Target, ABM domain-containing protein from an Acidimicrobiaceae bacterium (possibly one domain of it): MTKKIRFWAEYDVKPGCIDQLREVVQQQSRWAEDGEPGSLAMNWYLSPDGSRLYTFATEEDMDATWFHSKRWSENPFAEPFGELVETRRMCMYGPIDDKYKELMSKAGIEIEYFEWLTGFDRQTN
Starting binder, a nanobody: EVQLVESGGGLVQPGGSLRLSCVGSGRNIKLRIRGWYRQAPGQEPEFLARINAKGNAEYADSVKGRFTISRDLAKSTVYLQMDYLKPEDTAVYYCNAENIFLEITAWGQGTQVTVSS

In silico complex, binder last:
């Protein structure tokens, strides 16, 4: 059983926003990389026509997930990002604390949660 | 940084109504949970209402049915409509901003509400 928490989100990109979107997403990705050592991966993917944006991220464990989420609530790029996209769906995968789920719900953040079934992470460290 | 400015307090008779406003500005203000608390002299602050970024509201039992929180996203303003006011509603009313973990990150200066005949 892995302790890792994975996050996936799907966004629609507003028309005419691709150049701004690339810049903002690069900025917030750098901001996470610079300040969140427990965030093992954060990658953003754009559809060929630029209309859809996806993110896949991996946190080392639930403690890293709490750290990321608290820090992300102060993300200086969150509002500029939110002006460029519409959120379609957010999912989290792994052993998510019930308290965390409750707080996300109270904040109005709609997340679908999935429990780990099986798998492996091939890592040397 | 977040800055919050309350207005709309004053003197009102029992059974009356009052509407408080809280104008917010600063980093990510539109994404923050906004709320109202009150504090009477010698008392701990009392939670009244909060509204999240999606517009979902939560109320303390003591004010449910009498107080209504609402917002104007374009003006970054949150309102507290207070109906059927009672003398025990007399207090300084504060708006605040919370992160998604319900930790208060900013307070307004407060506005006095006095319910008296």

The site is formed by two helical stretches of the target, S69–E79 (broken by a loop at N75 and P76) and L103–A107, plus the loop residues G108 and I109. It mixes greasy patches (M104, A107, I109) with charges: E74 and E79 are acidic, K70, R71 and K106 basic. The nanobody's three binding loops are CDR1 (around 26–33), CDR2 (around 52–58) and CDR3 (around 99–104). Numbers run sequentially along each chain, not by an antibody scheme.

Structures and outcomes here are all computed; no laboratory measurement of binding supports them. Each mutant is compared with the template, the best design so far.

## Mutant 1: N28→D + E58→D

Mutating N28 in CDR1 and E58 in CDR2, both to aspartate, is predicted to be harmful, and the template stays. Neither design has a predicted placement firm enough to assign contacts. N28→D adds a negative charge, which may suit a site containing E74 and E79 poorly; E58→D only shortens an acid.

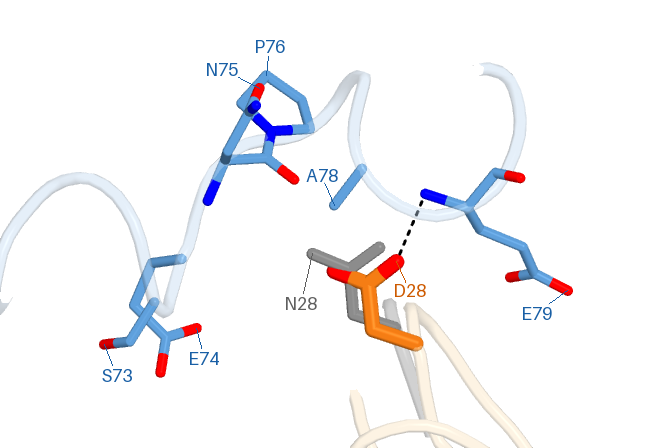
N28→D, with the old side chain gray, the new one orange and target residues S73, E74, N75, P76, A78 and E79 blue. Here and below, any dashes link polar atoms that lie close in one sampled model; the description keeps to bonds found in a majority of the models.

## Mutant 2: L31→V + I100→Q

With L31 in CDR1 trimmed to valine and I100 in CDR3 made polar, predicted affinity is about level with the template, which is kept. The placement remains uncertain before and after, so no contact explains the tie. A cost at one position could be hidden by a gain at the other.

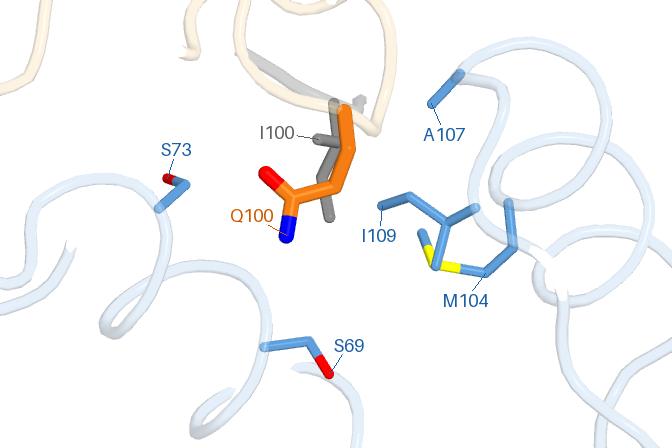
I100→Q near target residues S69, S73, M104, A107 and I109.

## Mutant 3: N56→L + N99→F

Replacing two asparagines, N56 in CDR2 and N99 in CDR3, with leucine and phenylalanine is predicted to be harmless but no help, so the template stands. Both mutations swap a polar side chain for a greasy one. Without a dependable placement, their separate effects can't be read.

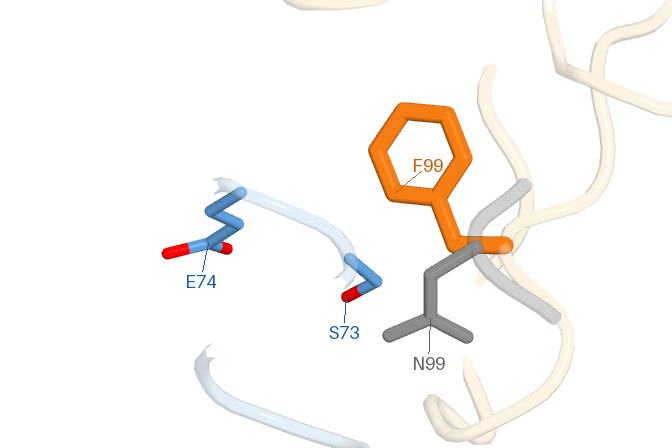
N99→F near target residues S73 and E74.

## Mutant 4: N28→Y + I100→K

This mutant puts a bulky aromatic in CDR1 and a positive charge in CDR3, and the predicted effect is negative. The template is retained. I100→K gives up a greasy side chain for a charged one, a plausible cost near greasy target residues, but N28→Y changes too and no reliable contacts separate the two.

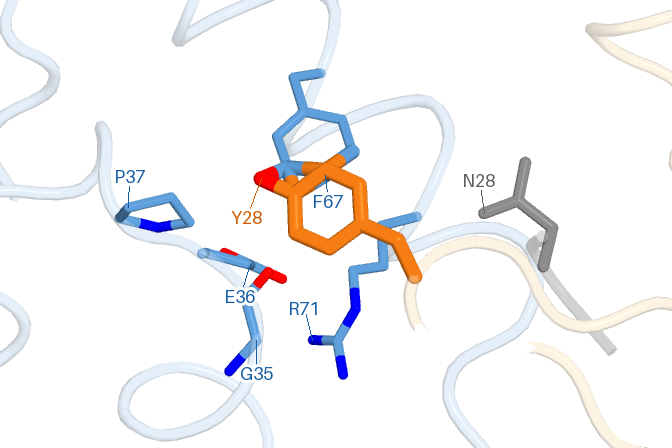
N28→Y near target residues G35, E36, P37, F67 and R71, with the old binder laid onto the new pose.

## Mutant 5: N28→Y + K54→R

N28→Y returns, now with K54→R in CDR2, and the pair is predicted to destabilize the complex; the template does not change. K54→R keeps the positive charge, so the larger chemical change is at N28. That makes tyrosine the likelier problem, though the uncertain placement leaves this unproven.

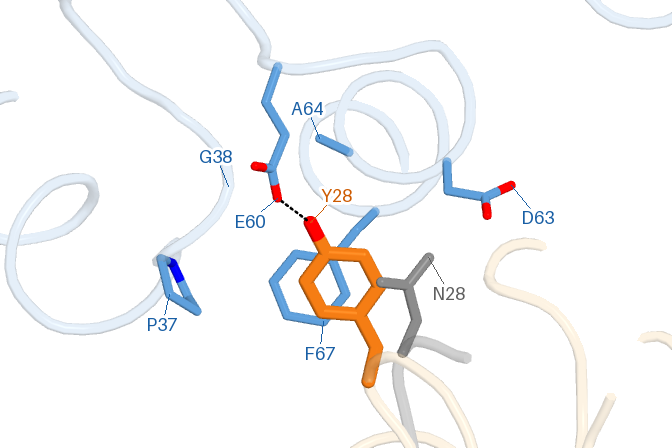
N28→Y near target residues P37, G38, E60, D63, A64 and F67, with the old binder laid onto the new pose.

## Mutant 6: N52→D + I100→V

Here N52 in CDR2 gains a negative charge and I100 in CDR3 loses a little bulk. The modelled interface deteriorates, and the template is kept. The shorter valine may fill a greasy pocket less well, but the aspartate could equally be responsible, and neither design has contacts clear enough to decide.

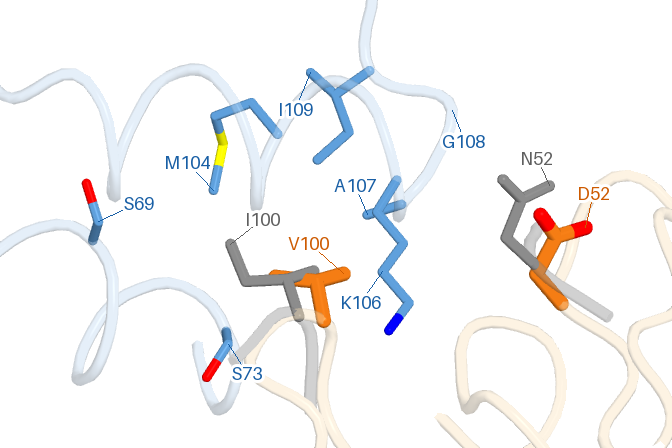
I100→V and N52→D near target residues S69, S73, M104, K106, A107, G108 and I109.

## Mutant 7: N52→I + N56→R

With isoleucine at 52 and arginine at 56, both in CDR2, predicted affinity rises, and this mutant becomes the template. Contacts can now be assigned: I52 rests against the target's A107, and the R56 side chain hydrogen-bonds to the backbone of S105. A greasy residue against alanine and a long polar one reaching a backbone are both sensible matches, but the gain belongs to the pair.

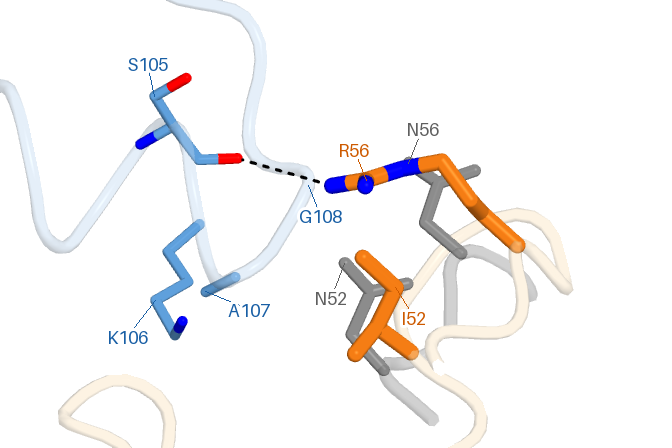
N52→I and N56→R near target residues S105, K106, A107 and G108.

## Mutant 8: K30→Q + I100→M

Mutating K30 in CDR1 to glutamine and I100 in CDR3 to methionine is predicted to be severely harmful, so the template stays. There, K30 lies against the target's E79 and I100 against M104 and I109. The mutant has no dependable placement, and those contacts can't be assigned. Losing the lysine's charge beside a glutamate may contribute, but methionine is still greasy, and the share of each mutation is unknown.

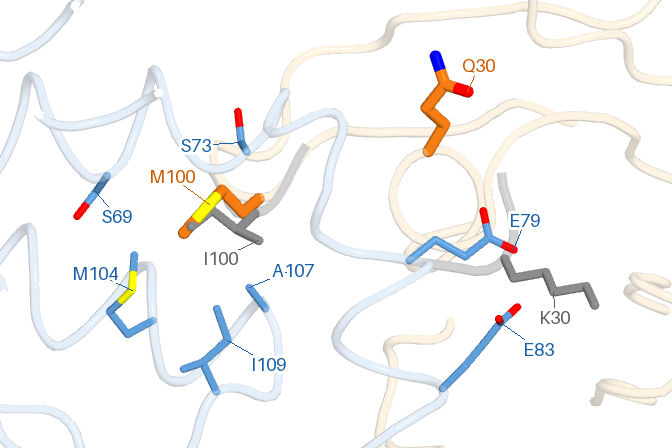
I100→M and K30→Q near target residues S69, S73, E79, E83, M104, A107 and I109.

## Mutant 9: R32→Y + E58→A

Taking the charge off both R32 in CDR1 and E58 in CDR2 gives a predicted fall in affinity, and the template is unchanged. In it, R32 forms a salt bridge with the target's E74, while E58 only grazes K106. Tyrosine cannot replace that salt bridge, the likelier source of the loss, though E58→A is not tested alone.

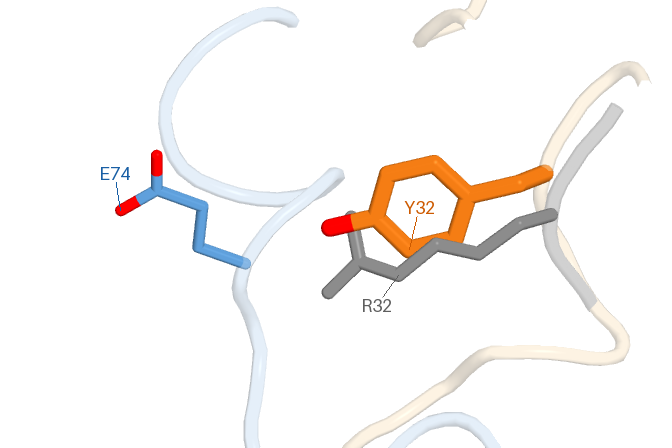
R32→Y near target residue E74.

## Mutant 10: L102→Q + I104→T

Two greasy CDR3 residues become polar, and the mutant is predicted to stabilize the complex; it is the new template. L102 had leaned on the target's K106, whereas Q102 hydrogen-bonds to the backbone of K70 and rests against E74. Residue 104 has no steady target contact either way. Nearby, I100 gives up M104 and I109, while the backbone of I29 gains a hydrogen bond to E79. A polar side chain plausibly suits the K70–E74 stretch better than leucine.

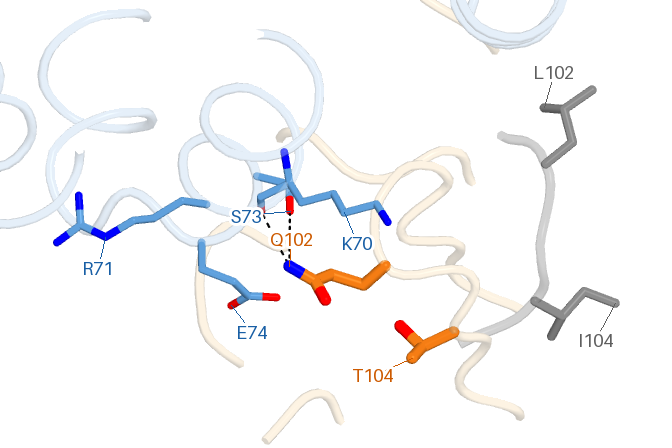
L102→Q and I104→T near target residues K70, R71, S73 and E74, with the old binder laid onto the new pose.

## Mutant 11: K30→S + I52→N

Serine replaces K30 in CDR1 and asparagine replaces I52 in CDR2. The modelled interface improves, and the template moves on to this mutant. K30 loses its salt bridge with the target's E83, but S30 keeps the backbone hydrogen bond to E79 and adds one from its side chain. N52 still touches A107 and now hydrogen-bonds to the backbone of K106. These new polar contacts may outweigh the lost charge pair.

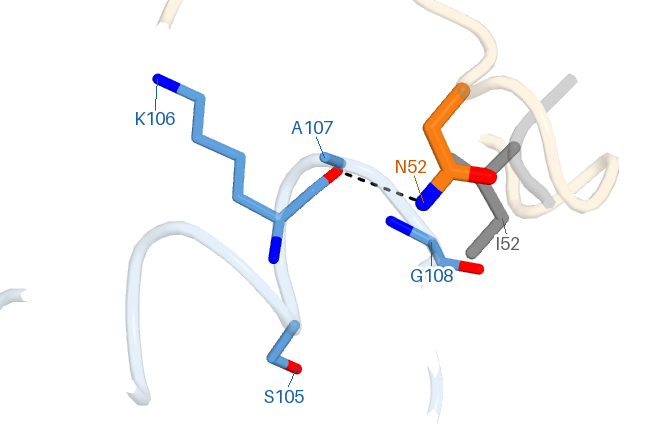
I52→N near target residues S105, K106, A107 and G108.

## Mutant 12: I100→V + F101→H

Shrinking I100 and exchanging its CDR3 neighbour F101 for histidine is predicted to be harmful; the template holds. F101 had covered S69, K70, S73, L103, M104, A107 and I109. H101 gains W66 and a hydrogen bond to S69 but gives up S73, M104, A107 and I109. N99 also loses its hydrogen bonds to S73 and E74. Histidine is more polar than phenylalanine, a likely handicap on this greasy surface.

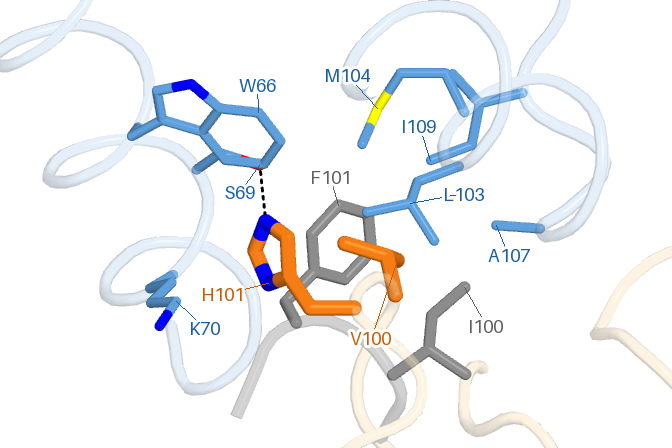
F101→H and I100→V near target residues W66, S69, K70, L103, M104, A107 and I109.

## Mutant 13: I29→G + N99→R

Glycine at 29 in CDR1 and arginine at 99 in CDR3 bring a steep drop in predicted affinity, leaving the template in place. In the template, N99 hydrogen-bonds to the target's S73 and E74, and the backbone of I29 to E79. No firm placement survives in the mutant. Arginine could in principle pair with E74, so its size may be the trouble, but glycine's flexibility is an equally open explanation.

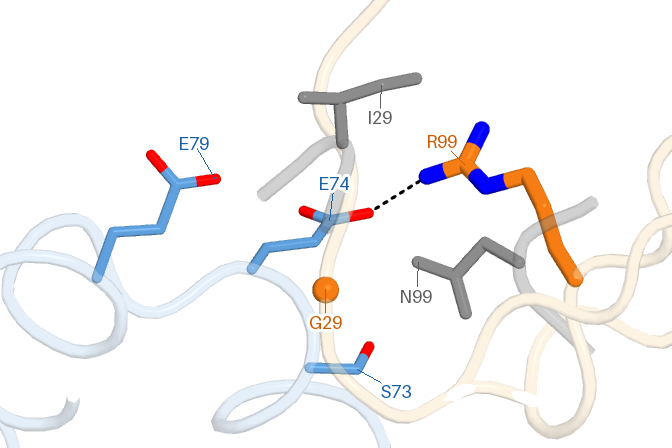
N99→R and I29→G near target residues S73, E74 and E79.

## Mutant 14: S30→Y + I33→L

In CDR1, S30 becomes a large aromatic and I33 a leucine, and the predicted effect is negative. The template remains. Y30 still touches the target's E79 and hydrogen-bonds to the backbone of A78, but both hydrogen bonds from S30 to E79 disappear, as does that from the I29 backbone. L33 only brushes K106, where I33 sat firmly. Tyrosine's bulk may disturb the compact contact around E79.

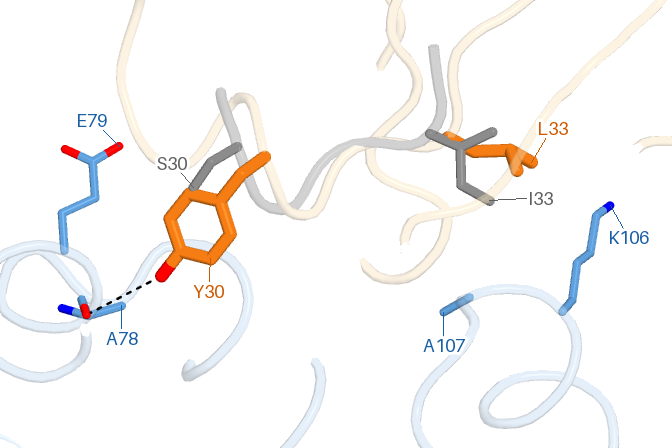
S30→Y and I33→L near target residues A78, E79, K106 and A107.

## Mutant 15: L31→N + F101→Y

Adding polarity at L31 in CDR1 and a hydroxyl at F101 in CDR3 is predicted to destabilize the complex strongly, so the template is kept. L31 merely grazes the target's A78 and E79, while F101 has the broad contact described above. Neither can be placed reliably in the mutant. The added hydroxyl may be unwelcome among greasy neighbours, although L31→N could also share the blame.

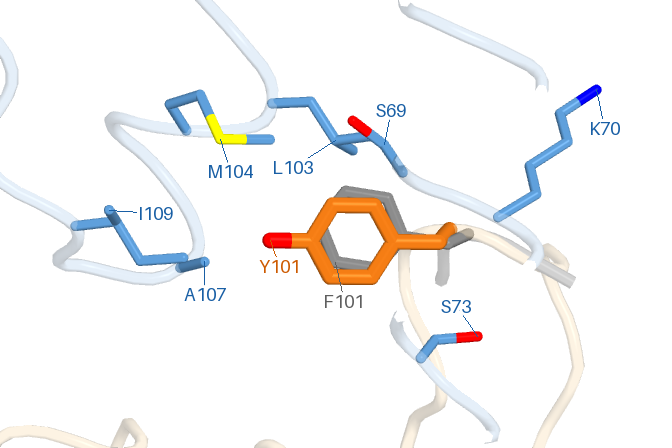
F101→Y near target residues S69, K70, S73, L103, M104, A107 and I109.

## Mutant 16: I33→V + K54→G

Both side chains shrink, I33 in CDR1 and K54 in CDR2, and the pair is predicted to be helpful: it becomes the template. On paper this costs contacts. V33 only skims the target's K106, and G54 loses the lysine's salt bridge with E110. In return, the backbone of A53 hydrogen-bonds to that of A107. Smaller residues may allow this closer approach, but the listed contacts don't fully explain the gain.

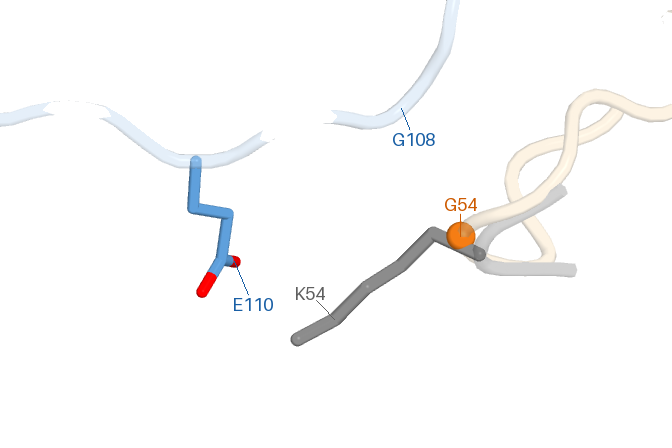
K54→G near target residues G108 and E110.

## Mutant 17: G26→L + L31→H

Leucine at 26 and histidine at 31, both in CDR1, are together predicted to be very harmful, and the template stays. L26 grazes the target's E79 just as G26 did; H31 shifts from A78 to light touches on W72, S73 and I109. Elsewhere, S30 loses its side-chain hydrogen bond to E79, and N52 its bond to the K106 backbone. Extra bulk at 26 may disturb the loop, but the two mutations aren't separated.

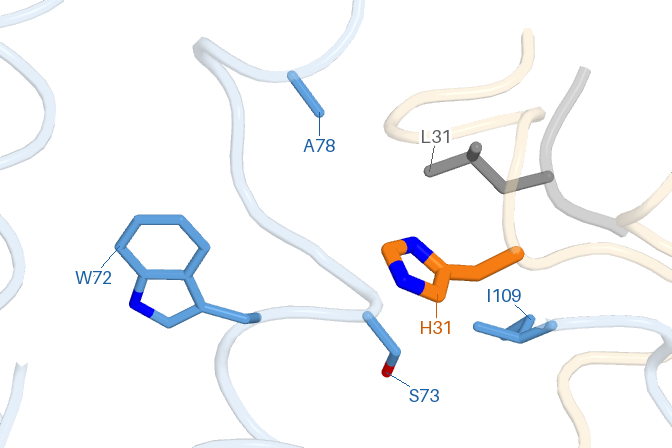
L31→H near target residues W72, S73, A78 and I109.

## The best design and what the target wants

The overall best is the I33→V + K54→G mutant: EVQLVESGGGLVQPGGSLRLSCVGSGRNISLRVRGWYRQAPGQEPEFLARINAGGRAEYADSVKGRFTISRDLAKSTVYLQMDYLKPEDTAVYYCNAENIFQETTAWGQGTQVTVSS

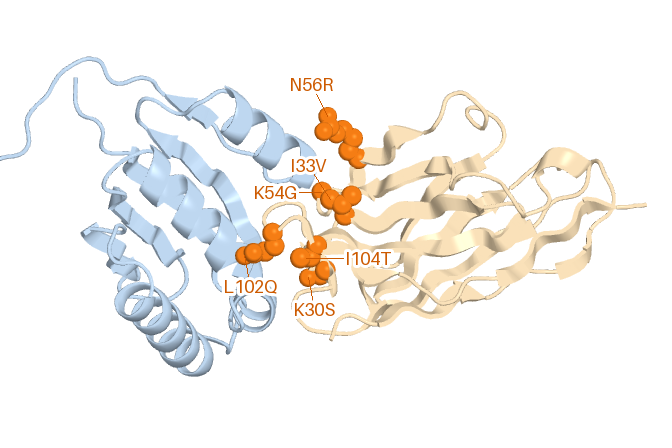
The whole final complex, target pale blue and binder pale orange, with side chains that differ from the start as orange spheres.

It is predicted to be far better than the starting design, with a moderately confident interface. It differs by K30→S, I33→V, K54→G, N56→R, L102→Q and I104→T; position 52 is asparagine again, as at the start.

The predictions favor a greasy, aromatic centre in CDR3. F101 covers the patch from S69 to I109, and both histidine and tyrosine there come with losses. I100 lies against L103, K106 and A107; none of its replacements improves the prediction, though each was tested with a partner.

Around that centre, small or medium polar side chains do well. N99 reaches S73 and E74, Q102 the K70 backbone, S30 E79, and N52 the backbones of S105 and K106. N28 hydrogen-bonds to the backbones of S73 and N75, and neither aspartate nor tyrosine helps there. Positive charge is useful where it has a partner: R32 pairs with E74, and R56 hydrogen-bonds to S105. Yet charge is not always needed, since the template improves when K30 and K54 are lost.

What to avoid, with the doubt that paired mutations leave, is polarity at F101, bulk at S30, loss of charge at R32, and arginine at N99. Small residues at 33 and 54 are favored as a pair, for reasons the contacts only partly show.